The starting design was a nanobody set against the ATPase component of a Mn/Zn ABC-type transporter from Petrotogaceae, with all three CDRs touching a surface of loops and helices. The structures and binding effects described here were predicted by a model, not observed in experiments.

Target sequence: MKKEKVISVNNLNYSVEDNEILKFITFDIYKKDFVGIIGPNGAGKSTLIKILIGEIENYQGKVEINGKIGYVPQKDEFDRTFPIKAYEVVLMGMYKSVGLLKRYKKSDIEKVRETMKKLNIEYLFDRNVGKLSGGEYQKVSLARALVSDPDILILDEPEAGVDKKGQNMIYDILERLNDELGLTIILVSHDISMVVKKTNKVMCLNRTLHCHKNAIDVTADDLKNIYAEEMEILVHINQPLKVVSKND

Starting nanobody: QVQLVESGGGLVQAGGSLRLSCAASGSNVDGLINGWYRQAPGKERELVAAITFLGYLVYADSVKGRFTISRDNAKNTVYLQMNSLKPEDTAVYYCNFILLLGIKGRLKYHAYWGKGTPVTVSS

Structure prediction before any mutation:
Amino acid sequence: MKKEKVISVNNLNYSVEDNEILKFITFDIYKKDFVGIIGPNGAGKSTLIKILIGEIENYQGKVEINGKIGYVPQKDEFDRTFPIKAYEVVLMGMYKSVGLLKRYKKSDIEKVRETMKKLNIEYLFDRNVGKLSGGEYQKVSLARALVSDPDILILDEPEAGVDKKGQNMIYDILERLNDELGLTIILVSHDISMVVKKTNKVMCLNRTLHCHKNAIDVTADDLKNIYAEEMEILVHINQPLKVVSKND
Amino acid sequence: QVQLVESGGGLVQAGGSLRLSCAASGSNVDGLINGWYRQAPGKERELVAAITFLGYLVYADSVKGRFTISRDNAKNTVYLQMNSLKPEDTAVYYCNFILLLGIKGRLKYHAYWGKGTPVTVSS
């Protein structure tokens, strides 16, 4: 089967007040890829995502995107005091396809229910958003990103603010979406071992693109090249840069 | 930009009624949520009543059956009818409009708040 290119980035450069955030970024992403983007804090990961989703436009280089993007932002702190139900939050994902909020049909609400059902969160349908756990909210945010039937799903640190059990459930859902539905997924994460385990491609970002390879080919040297000082800090404070235990 | 103008507050005896109004002006006032909150001295701001973009009504337990929120979309105005008022209802009442501002790769919204209108319920 011939691979279809859905994202093409060529010589992307972006600076803020002479601070170089991204330099010489070049890569392609193909339909059905599950790509993990890793790198230290300040590496430019969120900036790259903002460029891909069109939030940042004043960059140099060429960015081409062929398909509709669903986006799950890093810990989207929807104001939990808003008196709004989970299904209404999911429904907001249809804004572009429906237009004005006041024109939603019964079929749109059924699409929301079906999307929530796929994520095993239909029981949250009428739950006030303020009563959701961090993991439950992340699944609602994921449903919002999926309800418009995107071609490409982009997630920015979906593990943030979610306990380990909830994180594992989110990663299992993403793996299923990629494997069973052929959804192209781009995951930015600090959970290196989970990224290498669950994705098929890895991008190692620290201002430049230090690696872009199959996940099974990622080496300890790749990680040292982008995490050198932070690996030392992480081992000292908290465990485990366990990527070296990937297969052994 | 959206401006919110509140009116109808004041002093009233227990058992009395007040009607609060909140008019929104400005361009593009598509309301995601319209509501009323209140803050008594020494307490946190709390939701009193709200109406969602699908028309669902939300009330705090303490005001159910006594307060009614309504909306006039043609006038971009939200009302709070407060009946059978109690001294415990004494607070500054704030109107709130949460508007959807559109997206570029994600949904964006902004919350607008009125300046507040004091309500005092005397014994």

Residues are numbered sequentially along each chain, not by an antibody scheme. The binder's I33, L47, A50 and V58 gathered around target P83, while its T52, F53 and L54 met the helix bearing target E88. In CDR3, L107 lay against target M92 and R144, and Y109 against target F78 and F82. Each step mutated the incumbent, the best design so far.

The first step combined L32F, G105K and L107R, and predicted binding was far weaker. Both leucines had rested on target M92, and the variant could not be placed reliably. Arginine at 107 may have brought an unwelcome charge beside target R144, though the three mutations were not tested separately.

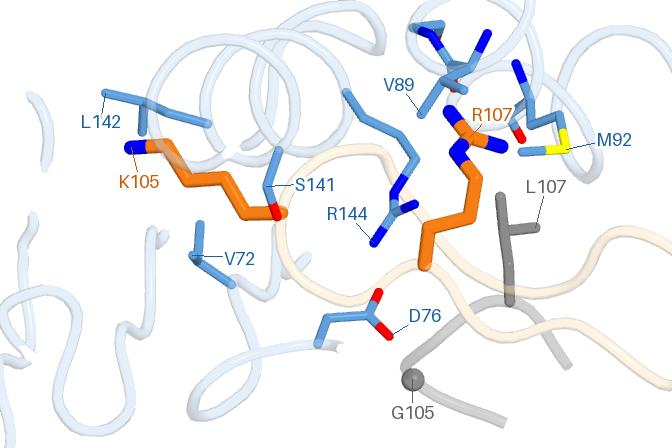
L107R and G105K laid onto the earlier pose near target M92 and R144, with old side chains gray, new ones orange and target residues blue. Here and below, any dashes link polar atoms that lie close in one sampled model; the text follows the consensus of the predictions, so the two can differ.

With L54N, G102M and Y109L, computed binding went down. No trustworthy pose emerged, but asparagine plausibly gave up leucine's packing on target Y87 and L91. Leucine at 109 also lacked the ring and hydroxyl of a tyrosine that had met target F78 and F82 and hydrogen-bonded to the D79 backbone.

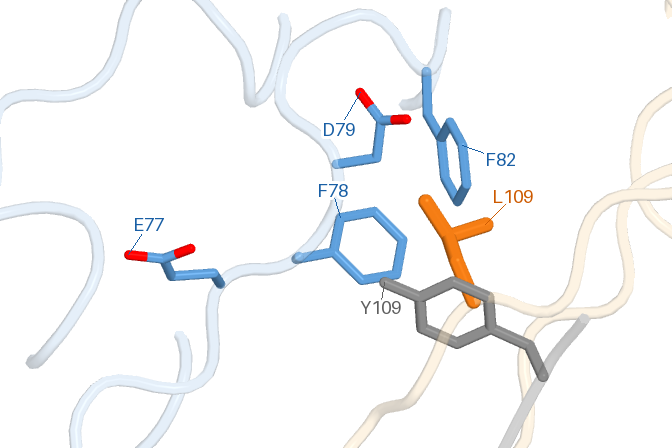
Y109L laid onto the earlier pose beside target F78, D79 and F82.

Next came N34M and K104Y, whose predicted effect was positive, making this the incumbent. Binder position 104 traded a salt bridge with target E57 for packing on target K96, while position 34 had no steady contact either way. The pose shifted, pairing binder D30 with target K102 and drawing binder L32 off target M92, so the benefit may have been indirect.

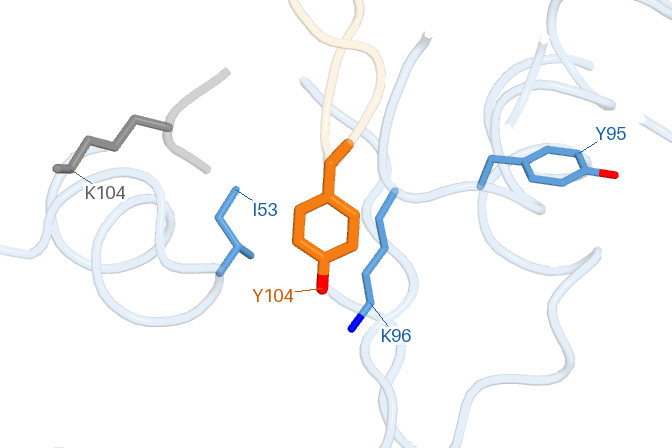
K104Y near target Y95 and K96, with the old binder laid onto the new pose.

T52D and F53K made the nanobody much less likely to bind, by the model. T52 had grazed target E88, and F53 had leaned on target L101. The new pose was uncertain, but an acid beside a glutamate and a lysine against a leucine were both plausible liabilities.

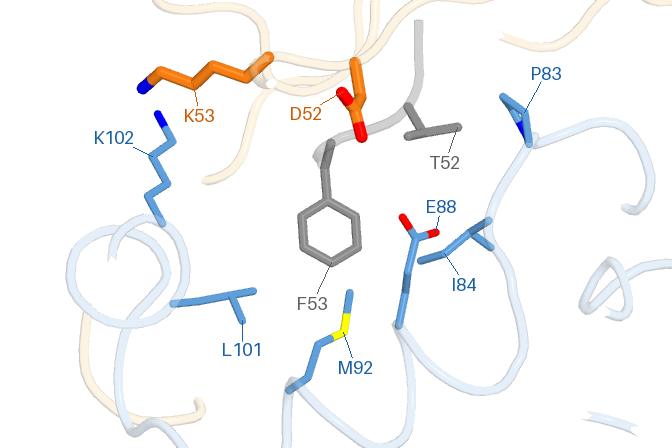
F53K and T52D laid onto the earlier pose near target E88 and L101.

The modelled interaction got stronger with Y56S, G102L and Y109E, and all three were kept. Serine replaced packing on target Y87 with a hydrogen bond and touched target K85. Where glycine had only brushed target V98, L102 reached target M92 and R144. E109 retained contact with target F82, added F78 and bonded to the D79 backbone. The pose moved again, and no single mutation could claim the gain.

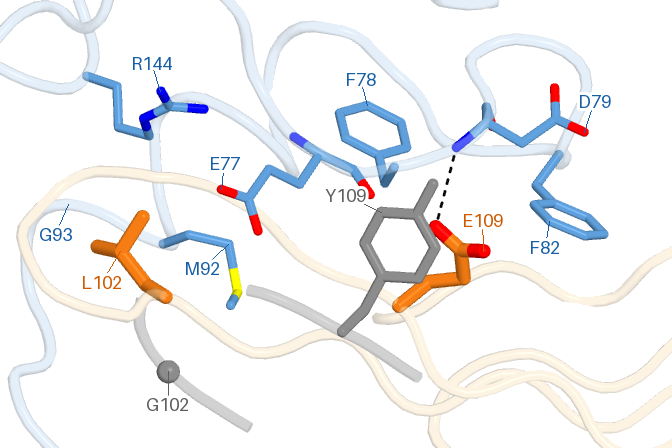
Y109E and G102L with target F78, D79, F82, M92 and R144.

For L32D, L102S and Y104G, the predicted effect was negative. D32 gained a salt bridge with target K102, but S102 let go of target M92 and R144, and G104 lost the tyrosine's packing on target G54 and E55. The new charge pair apparently could not repay the lost surface.

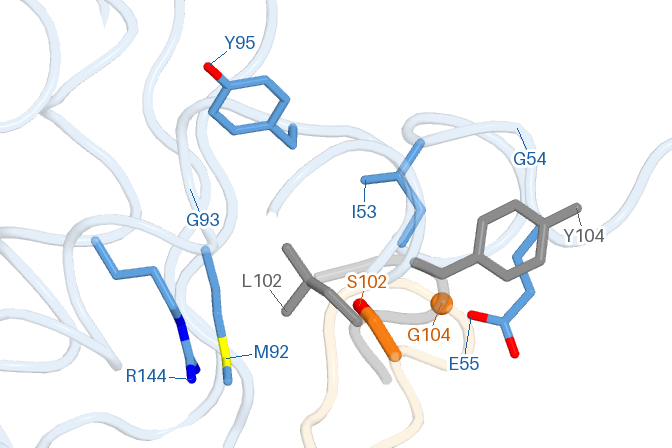
Y104G and L102S with target G54, E55, M92 and R144.

Computed binding went up with G31N and I33N, which joined the incumbent. N31 hydrogen-bonded to the backbone of target L101, where glycine had made no lasting contact, and position 33 moved from target P83 to F82. Binder S56 also gained a bond to target E88 as binder L54 lost one, so nearby adjustments may have mattered too.

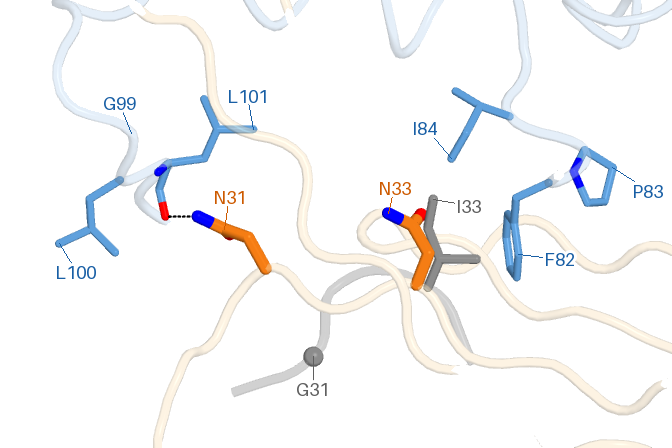
I33N and G31N with target F82, P83 and L101.

L54Y and G105Y left predicted binding about the same and were not kept. Y54 covered the leucine's patch and reached target I109, while Y105 met target I53, I69 and Y71. Their backbone hydrogen bonds, to target Y104 and R144 respectively, disappeared, perhaps cancelling the added packing.

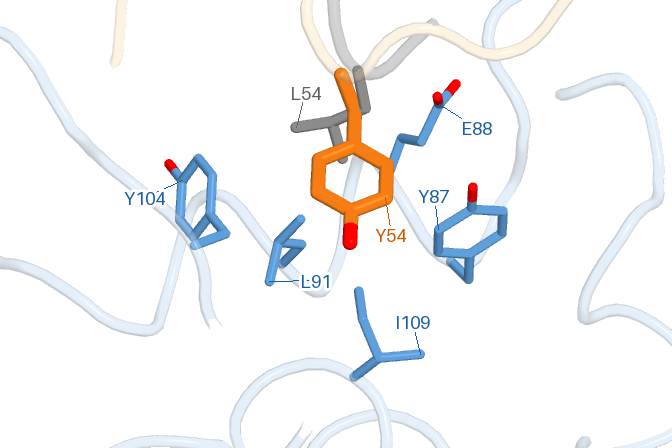
L54Y among target Y87, E88, L91, Y104 and I109.

After S56K, V58I and E109D, the modelled interaction got far weaker. Without a dependable pose, only the old contacts offered clues. Lysine would have sat beside target K85 and probably forfeited serine's bonds to target Y87 and E88. The shorter aspartate may have covered target F78 less well while staying near the like charge of D79, and isoleucine added bulk at target P83.

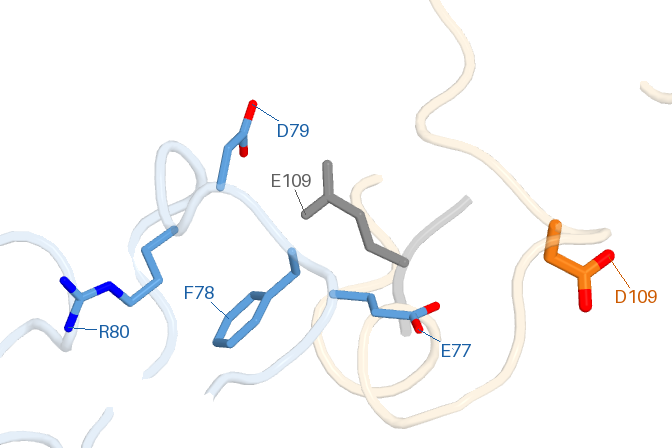
E109D laid onto the earlier pose beside target E77, F78 and D79.

The step carrying L54A, V58W and I98R gave stronger predicted binding and became the incumbent. R98 kept isoleucine's contact with target F82 and added a salt bridge to target D79, a sensible match for an acid beside an aromatic ring. W58 stayed on target P83, and A54 gave up target Y87 and L91 but held its backbone bond to target Y104. The salt bridge was an attractive explanation, although no variant isolated it.

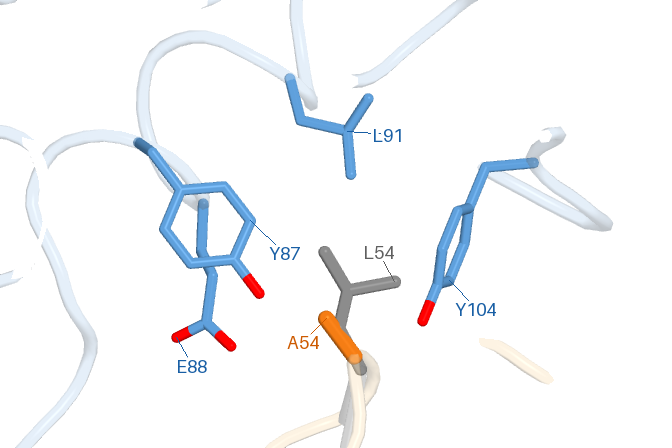
L54A with target Y87, E88, L91 and Y104.

N31T and S56N had an essentially neutral predicted effect, so the incumbent stood. By now N31 only skimmed the target, as did threonine. N56 preserved serine's contacts with target K85 and E88 and added a bond to target Y87, to no evident benefit.

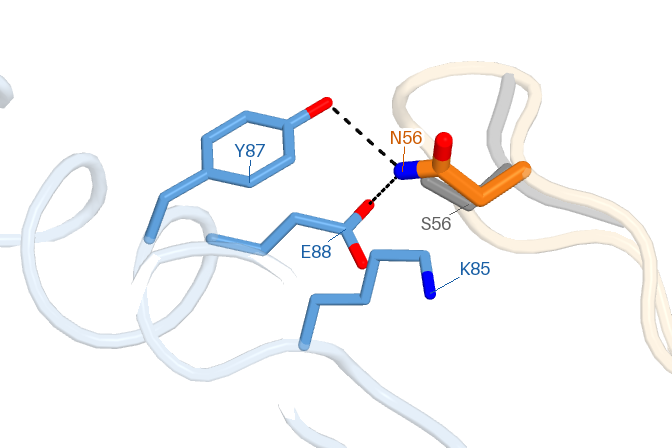
S56N beside target K85, Y87 and E88.

With A54Y and L102N, computed binding held roughly level, and neither was adopted. Tyrosine regained target Y87 and L91, while N102 exchanged packing on target M92 and R144 for a bond to the M92 backbone. Either the changes offset each other or both sites were tolerant.

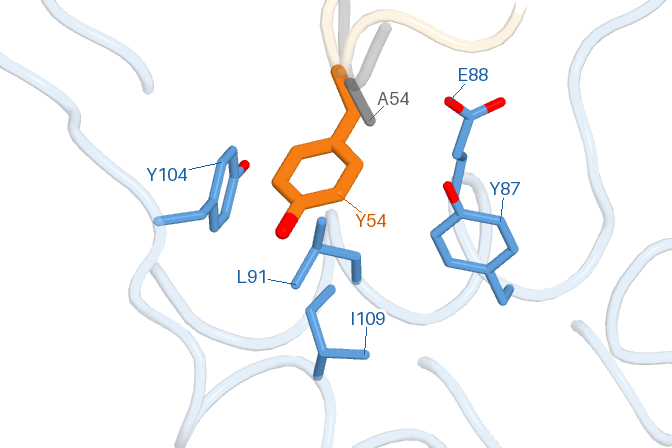
A54Y among target Y87, E88, L91, Y104 and I109.

L100I and L107K sent computed binding sharply down. I100 kept target M92 but lost F78. K107 lost the leucine's packing on target V89, M92 and R144, along with backbone bonds to target D76 and E77. Like the earlier arginine variant, this suggested that the site suited a hydrophobic side chain over a positive one, though neither mutation was made alone.

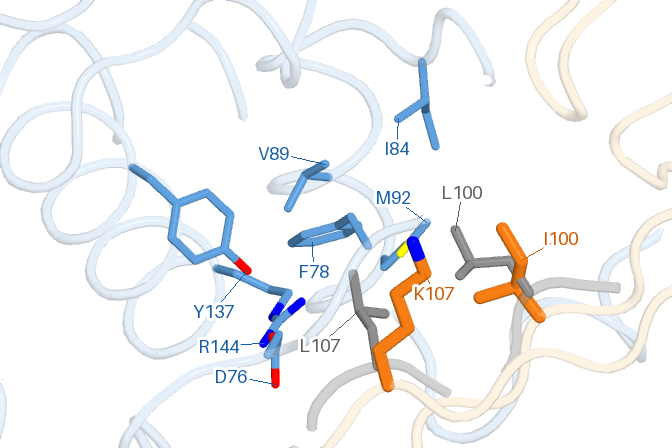
L107K and L100I with target D76, F78, V89, M92 and R144.

L100F, L101F and R106F made binding less likely, by the model. F100 added target I84, and position 101 remained marginal. F106 gained target Y71 but gave up arginine's salt bridge to target E55. That loss, with binder L102 slipping off target M92, may have outweighed the new aromatic contacts.

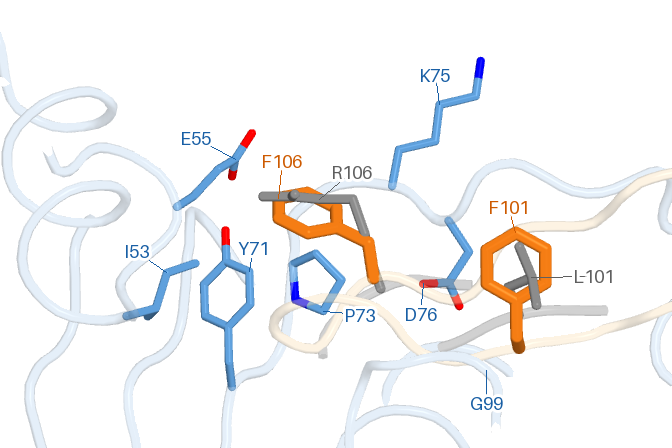
R106F and L101F with target E55, Y71, P73 and G99.

The best design overall was therefore the one completed by L54A, V58W and I98R, which also carried G31N, I33N, N34M, Y56S, G102L, K104Y and Y109E. Its predicted binding was far stronger than the starting design's, and its interface was modelled with confidence.

Final nanobody: QVQLVESGGGLVQAGGSLRLSCAASGSNVDNLNMGWYRQAPGKERELVAAITFAGSLWYADSVKGRFTISRDNAKNTVYLQMNSLKPEDTAVYYCNFRLLLLIYGRLKEHAYWGKGTPVTVSS

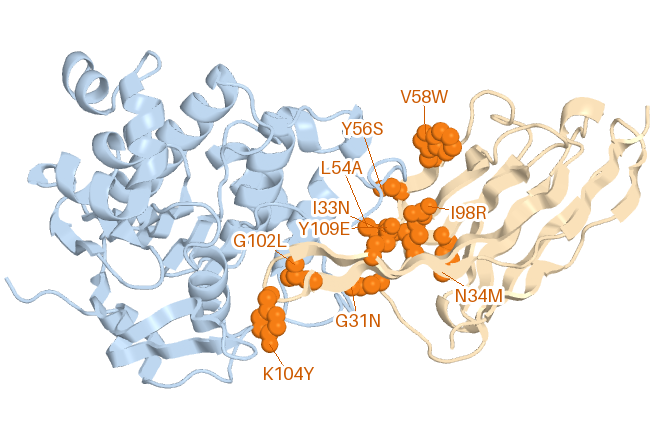
The whole final complex, with the target pale blue, the binder pale orange and side chains that differ from the start as orange spheres.

Against this target, the predictions favored a hydrophobic CDR3 core, with L100, L102 and L107 covering target F78, V89, M92 and R144. At its edges they favored arginines at binder 98 and 106, paired with target D79 and E55, and glutamate at 109 along the target's E77 to D79 backbone. In CDR2, the preferred pattern was an aromatic F53 on target L91 and M92, neutral hydrogen-bonding residues at 52 and 56 for target E88, and nonpolar cover for target P83 from 50 and 58. Binder position 54 appeared to accept alanine, leucine or tyrosine.

The changes to avoid, all inferred from combined mutations, were positive charge at binder 107, 53 or 56, an acid at 52, loss of the arginine at 106, and shrinking 102 and 104 together.